User: What surface does this 66-residue minibinder cover on its target, a bacteriophage CI repressor N-terminal domain-containing protein from Arcobacteraceae?

Target: MRIMSIVIAIKRFKMRKFDDILSRLYELLGVTKDTEFCNRYNVKANTLSTWKKRNTIPYELIVEISQNENFSLDYILKGQTQKNIVNYKEELLKTIDSLNNNEIKYLYYIAKSKELENGKDID

Starting binder: SEEKMREIVSLITQITPIMIQIEALEEKFQRNAGSGKIDPDDARLVDRLWELLNIKSDRLEEVVAS

Here is the predicted structure of the unmutated complex.
Amino acid sequence: MRIMSIVIAIKRFKMRKFDDILSRLYELLGVTKDTEFCNRYNVKANTLSTWKKRNTIPYELIVEISQNENFSLDYILKGQTQKNIVNYKEELLKTIDSLNNNEIKYLYYIAKSKELENGKDID
Amino acid sequence: SEEKMREIVSLITQITPIMIQIEALEEKFQRNAGSGKIDPDDARLVDRLWELLNIKSDRLEEVVAS
Repeated sequence: MRIMSIVIAIKRFKMRKFDDILSRLYELLGVTKDTEFCNRYNVKANTLSTWKKRNTIPYELIVEISQNENFSLDYILKGQTQKNIVNYKEELLKTIDSLNNNEIKYLYYIAKSKELENGKDID
Repeated sequence: SEEKMREIVSLITQITPIMIQIEALEEKFQRNAGSGKIDPDDARLVDRLWELLNIKSDRLEEVVAS
């Protein structure tokens, strides 16, 4: 069902939450316990617990760790592997194949407006 | 139901720009990683965008499941 496909895509985006980021960060650091991570980076245990509970992403800390350890920030934040990369152009073309003519016209004018905004077609 | 479908489409329409903005801010953080610092306004914005995303996506799951 097409509704379920987009709901799954949104769920996958949400799985880039702090818990998922932390799991990948632990993997790269070789850390298995929260106490080990907290001691290593001077993070209070209740602060880490709060980040997990509220889904707060401490971007400054993550960027600092990634820089100091020379980790891929893109992997840590997004969890992207070669297998998980979405080809949005290809997926958009598939969706267009299922739309009626009026819906296609609507998307065409949206795309043209973006093209003009980027300065690619002055005519 | 039509009302259910209308709410689903509305939620997806609201969620899409939120996800795009989060990715744009994360790309900015990657470009500026050499400085090790994040603009406080950007940090507050991305936190708020995640909060909004969670609220709307939770509602979407509720509506789809109902």

Advisor: A largely helical one. The binder's two helices lie along a hydrophobic strip formed by target Ile3, Ile6, Val7, Ile10 and Phe13, and extend to Tyr59. Target Lys11, Lys14, Arg16 and Lys78 add positive charge. All structures and outcomes here come from computation, not from experiment.

User: The first mutant has I22S and V64N. Binder Ile22 packs against target Phe13, while Val64 grazes target Ile3, Met4 and Val7. How does it compare with the starting design, our current lead?

Advisor: It is predicted to bind worse, and no reliable pose emerges. Both mutations put polar groups against hydrophobic surface, a plausible cost, though their effects can't be separated.

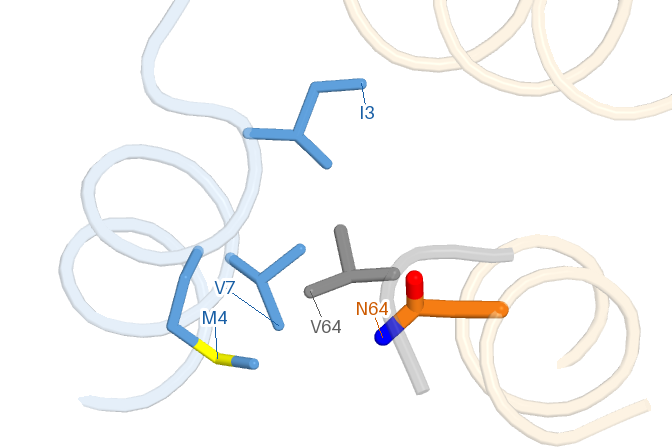
V64N beside target Ile3, Met4 and Val7, with the old side chain gray, the new one orange and target residues blue. In every panel, a dashed line is a polar contact in that particular model; some don't hold up in repeat predictions, and the text doesn't count them.

User: Binder Gly34 only brushes target Gln67. Does G34R reduce binding?

Advisor: No, predicted binding holds. Arginine also just brushes Gln67, so this position probably lies too far out to matter much. The current lead stays.

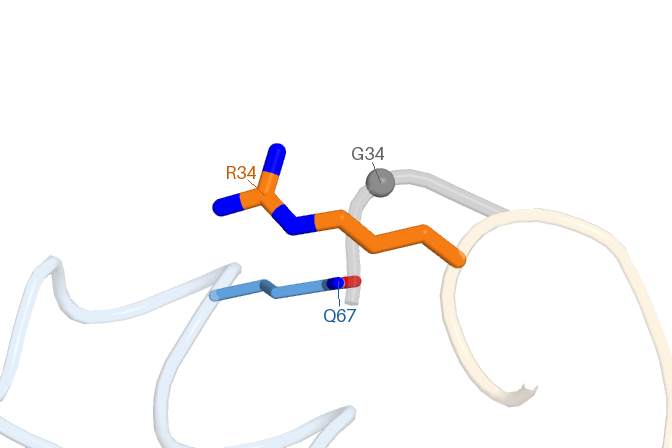
G34R near target Gln67.

User: Binder Glu26 forms a salt bridge with target Arg16, hydrogen-bonds to Tyr59 and packs against Tyr59 and Leu77. Which binds more tightly, the E26W mutant or the current lead?

Advisor: The current lead, by prediction. The mutant has no dependable pose. Tryptophan gives up the glutamate's polar contacts and may be too bulky for the space.

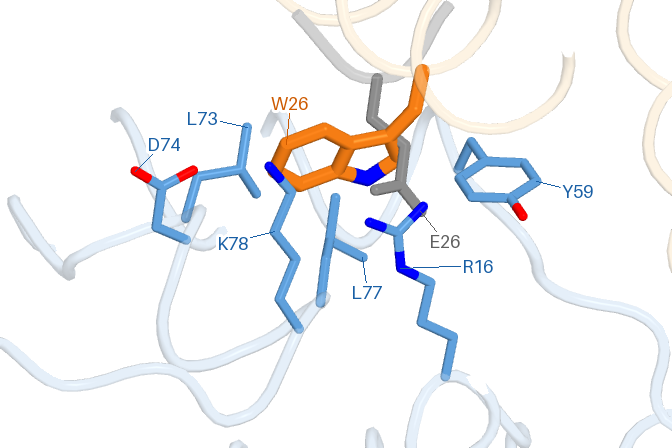
E26W among target Arg16, Tyr59, Leu77 and their neighbors.

User: Binder Asp58 pairs with target Lys14. True or false: D58S would boost affinity.

Advisor: False; predicted affinity stays about level. Serine hardly reaches Lys14, which suggests this salt bridge contributes little. The current lead keeps Asp58.

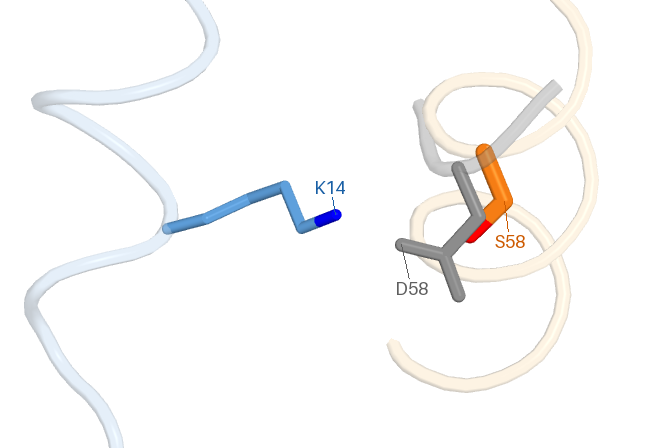
D58S beside target Lys14.

User: Binder Met19 rests on target Ile10 and Phe13, and Glu26 meets target Arg16, Tyr59 and Leu77. Are M19F and E26Q likely to reinforce the interaction?

Advisor: No, they are expected to undermine it badly, and the model finds no convincing pose. A rigid ring may fit poorly where flexible methionine sits, and glutamine has no charge to offer Arg16. Either could be responsible.

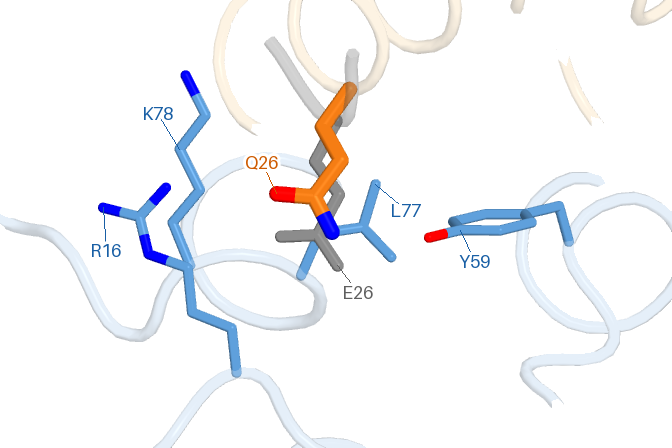
E26Q with target Arg16, Tyr59, Leu77 and Lys78.

User: Binder Glu23 lies against target Phe13 and pairs with Arg16, while binder Phe29 packs on target Tyr59. Real talk, is E23I with F29L bad news for binding?

Advisor: No, the prediction is neutral, so the current lead stands. Ile23 still touches Phe13 and Leu29 still touches Tyr59. The Arg16 salt bridge and some nearby packing disappear, but the retained hydrophobic contacts may be enough in this setting.

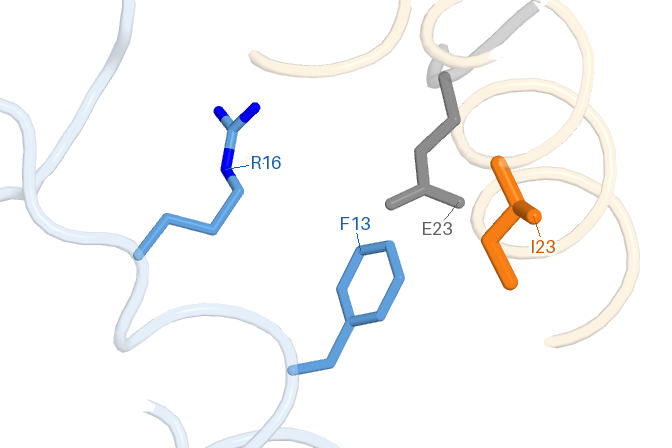
E23I beside target Phe13 and Arg16.

User: Take E23D with N54D. Binder Glu23 contacts target Phe13 and Arg16, and Asn54 skims target Lys14 and Asn55. How does this mutant compare with the current lead?

Advisor: It is predicted to bind far better and becomes the current lead. Asp23 preserves the Phe13 packing and Arg16 salt bridge, while Asp54 forms new salt bridges with target Lys14 and Lys17. An acid between those lysines is an appealing explanation, but the shorter side chain at 23 may contribute too.

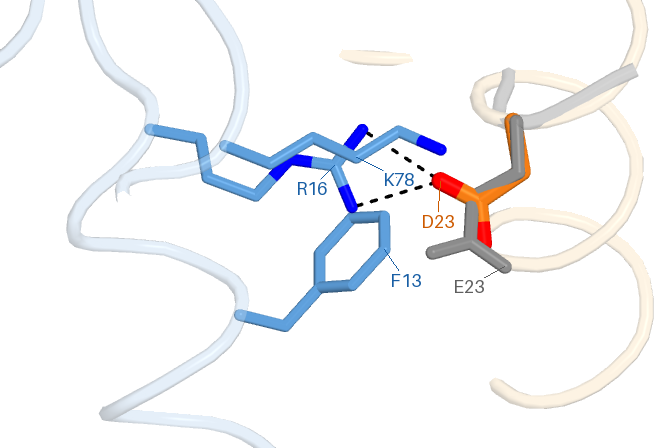
E23D with target Phe13, Arg16 and Lys78.

User: Binder Ile22 sits against target Phe13, and Asp54 pairs with target Lys14 and Lys17. Does I22F with D54T reduce binding?

Advisor: Yes, predicted binding falls sharply. Phe22 reaches target Phe13 and Arg16, but Thr54 makes no lasting contact, and binder Asp23 and Leu53 lose some packing. The missing charge, crowding by the ring, or both could explain it.

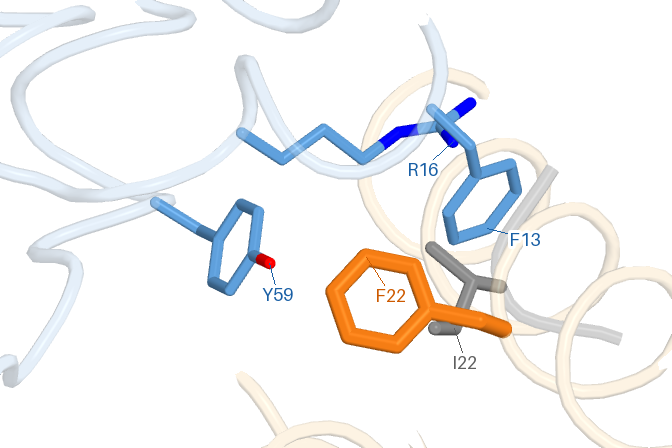
I22F with target Phe13, Arg16 and Tyr59.

User: Ile38, in the binder's loop, packs against target Tyr59 and Glu60, and its backbone hydrogen-bonds to Glu60. Which binds more tightly, the I38V mutant or the current lead?

Advisor: The I38V mutant is predicted to, and it becomes the current lead. Val38 has no stable target contact. Binder Ala33 now meets target Tyr59 and Trp50 meets target Lys14, while binder Glu26 loses Tyr59. The smaller residue may let the helices settle differently, but the contacts don't clearly explain the gain.

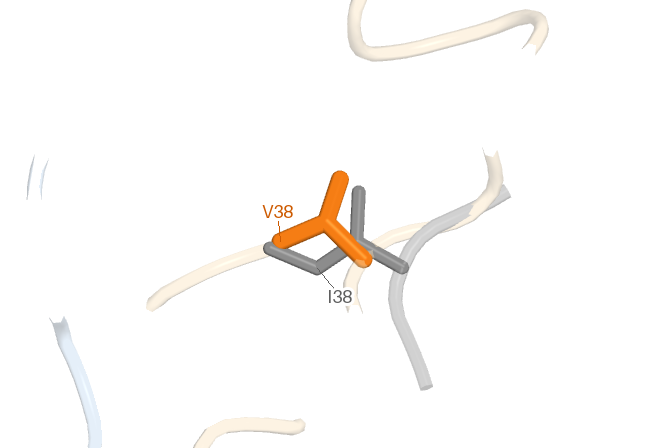
I38V, with the old binder laid onto the new pose and no target residue close enough to draw.

User: Binder Arg31 has no consistent target contact, and Val64 now packs on target Ile3. True or false: R31E with V64I would boost affinity.

Advisor: False; computed affinity goes down. Glu31 finds no partner either, and Ile64 still touches Ile3. Binder Ile8 loses target Ile3 and Ala33 loses target Tyr59, while other contacts return. The cause is unclear from this reshuffling.

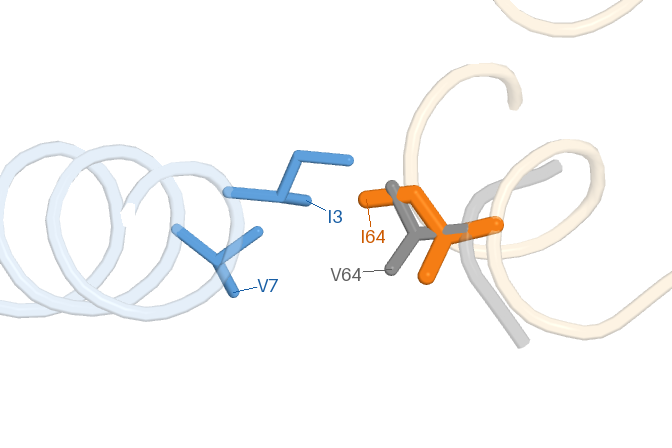
V64I near target Ile3 and Val7, with the old binder laid onto the new pose.

User: Binder Met19 covers target Ile10 and Phe13, and Ala33 touches target Tyr59. Are M19H and A33D likely to reinforce the interaction?

Advisor: No, the prediction is a large loss, and the pose shifts. His19 keeps Phe13 but loses Ile10, Asp33 has no steady partner, and binder Asp54 separates from target Lys14. Both mutations add polarity where nonpolar side chains packed, which may unseat the binder.

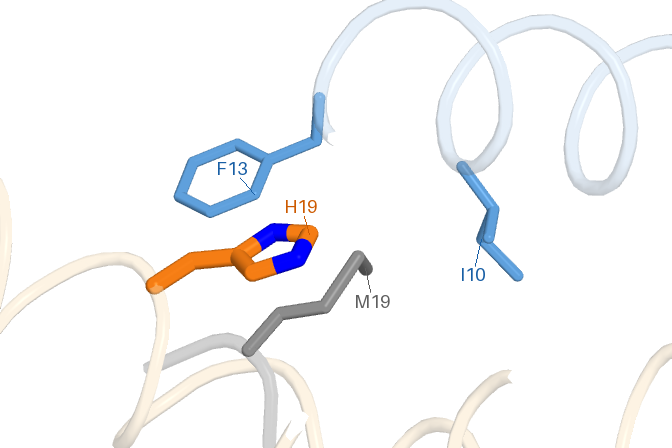
M19H beside target Ile10 and Phe13.

User: Binder Ile22 leans on target Phe13, and Glu27 forms a salt bridge with target Lys78. Is I22V with E27M bad news?

Advisor: Yes, modelled binding suffers greatly. Val22 still touches Phe13, but Met27 only grazes Lys78. A smaller side chain against the ring and a lost charge pair are both plausible costs, and this mutant can't distinguish them.

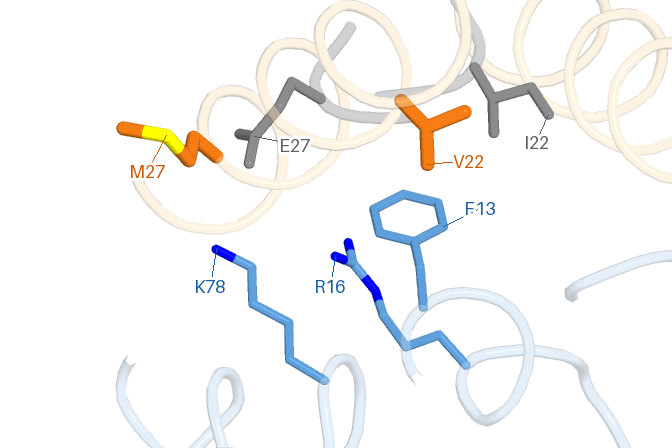
I22V and E27M with target Phe13, Arg16 and Lys78.

User: In the current lead, binder Glu26 keeps only its salt bridge to target Arg16, and Val46 has no steady contact. How does a mutant with E26I and V46E compare?

Advisor: It is predicted to bind better and takes over as the current lead. Ile26 packs against target Arg16 and Tyr59, while Glu46 both packs against Tyr59 and hydrogen-bonds to it. The pair seems to suit tyrosine's mix of nonpolar ring and polar hydroxyl, enough to offset the lost salt bridge. Neither mutation can be credited alone.

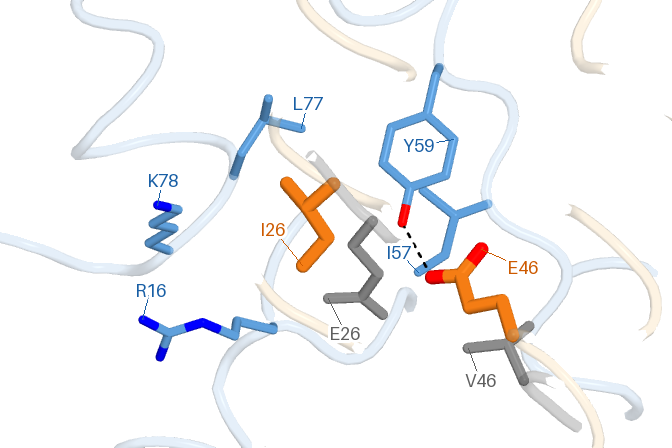
E26I and V46E around target Arg16, Ile57 and Tyr59.

User: Binder Asp23 packs on target Phe13 and pairs with Arg16. Does D23G reduce binding?

Advisor: Yes, by a wide predicted margin. Glycine scarcely touches Phe13 and cannot pair with Arg16, and binder Ile26 loses target Tyr59. Since isoleucine was tolerated here in an earlier mutant, lost packing and glycine's tendency to loosen helices probably matter alongside charge.

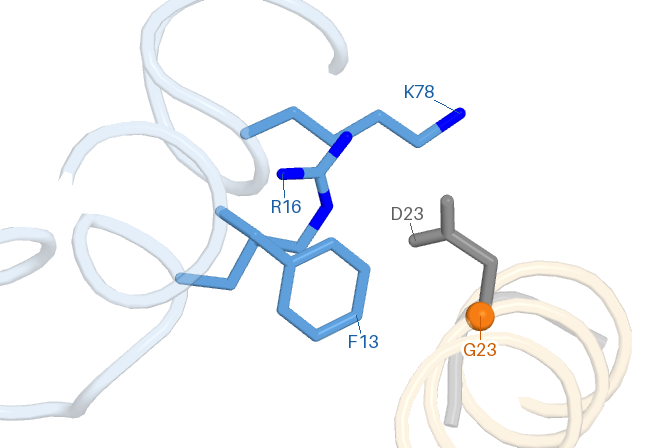
D23G with target Phe13, Arg16 and Lys78.

User: Binder Met19 contacts target Ile10 and Phe13, while Asp54 bridges target Lys14 and Lys17. Which binds more tightly, a mutant with M19L and D54W or the current lead?

Advisor: The current lead, by far, in the prediction. The mutant yields no trustworthy pose. Tryptophan puts a large uncharged ring between the lysines, and branched leucine may fit differently from methionine, so both are suspects.

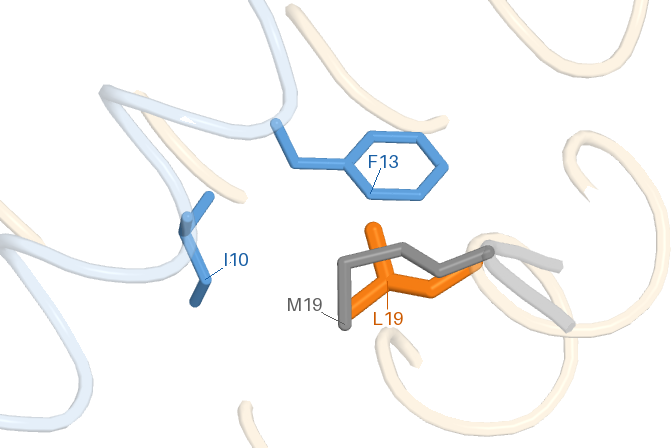
M19L beside target Ile10 and Phe13.

User: Binder Ala33 now rests against target Val63. True or false: A33L would boost affinity.

Advisor: False; predicted affinity drops. Leucine reaches target Tyr59 and Glu60 as well as Val63, but binder Gln30 loses target Leu73. The extra bulk may prop this end of the helix away, so touching more residues need not mean fitting better.

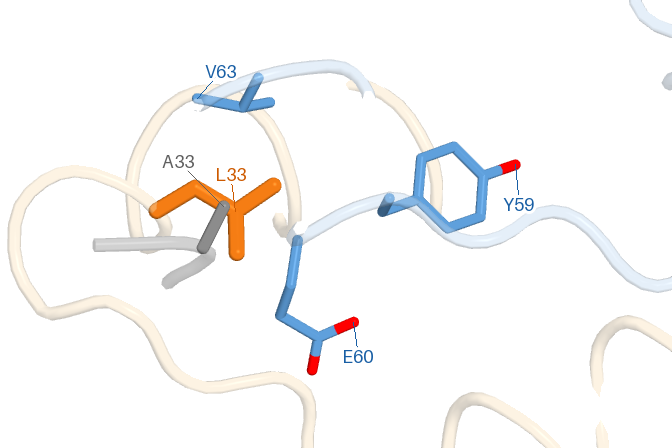
A33L with target Tyr59, Glu60 and Val63.

User: Back to binder Asp23, which meets target Phe13 and Arg16. Is D23H likely to reinforce the interaction?

Advisor: No, it is expected to weaken it, though less than glycine does. Histidine keeps the Phe13 packing but loses the Arg16 salt bridge, and binder Ile26 again leaves target Tyr59. Hydrogen bonds gained elsewhere apparently don't compensate. In this design, a small acid seems to suit the site better.

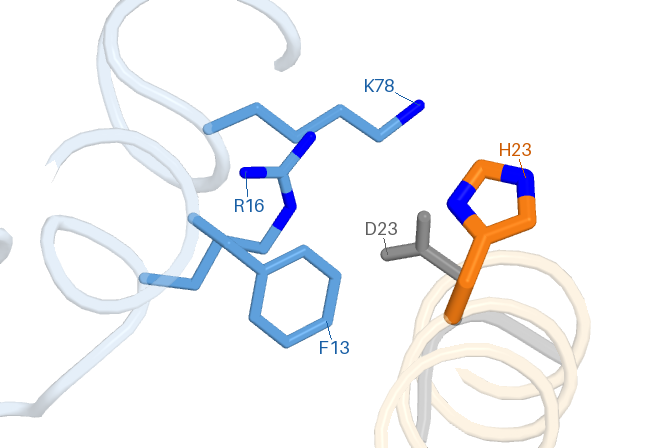
D23H with target Phe13, Arg16 and Lys78.

User: Binder Glu46 packs against target Tyr59 and hydrogen-bonds to it. Real talk, is E46D bad news?

Advisor: Yes, computed binding suffers. Aspartate keeps the hydrogen bond but loses the packing, suggesting that glutamate's extra methylene group matters as well as its acidic tip.

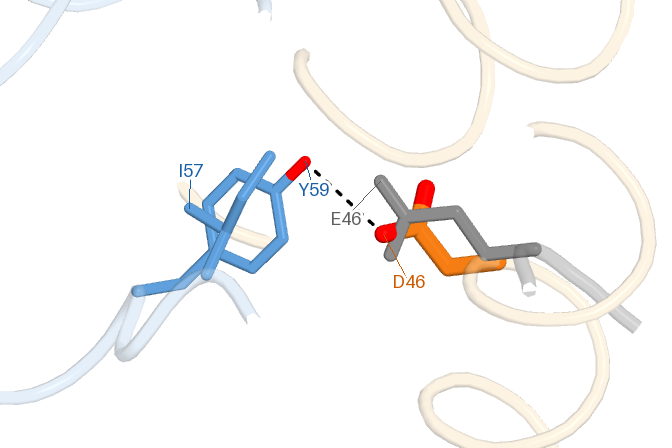
E46D near target Ile57 and Tyr59.

User: Which design comes out best overall?

Advisor: The one carrying E23D, E26I, I38V, V46E and N54D. It is predicted to bind far better than the starting design, with a confidently modelled interface.

Final binder: SEEKMREIVSLITQITPIMIQIDALIEKFQRNAGSGKVDPDDARLEDRLWELLDIKSDRLEEVVAS

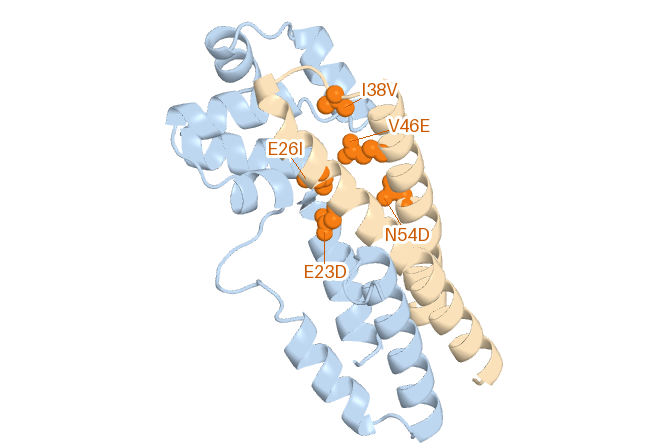
The whole final complex, with the target pale blue, the binder pale orange and side chains that differ from the start as orange spheres.

User: What does this target want from a binder?

Advisor: The predictions favor nonpolar side chains along its hydrophobic strip, with acids facing the neighboring positive charges. Binder Met5, Ile8, Ile12, Ile15, Leu60 and Val64 cover the strip from target Ile3 to Ile10, while Met19, Ile22, Trp50 and Leu53 surround target Phe13. Every mutant altering 19 or 22 fares worse, although each also carries another mutation.

The favored acids are Asp23 facing target Arg16, Asp54 facing target Lys14 and Lys17, and probably Glu27 facing target Lys78. Binder Asp58 looks dispensable. Around target Tyr59, the predictions favor Ile26 together with Glu46, which is long enough both to pack and to hydrogen-bond. They also prefer alanine at 33 and valine over isoleucine at 38.

They argue against glycine or histidine at 23, tryptophan at 26, leucine at 33 and aspartate at 46. With less certainty, because those mutations come in pairs, they also discourage polar residues against the hydrophobic strip and removing the acid at 54.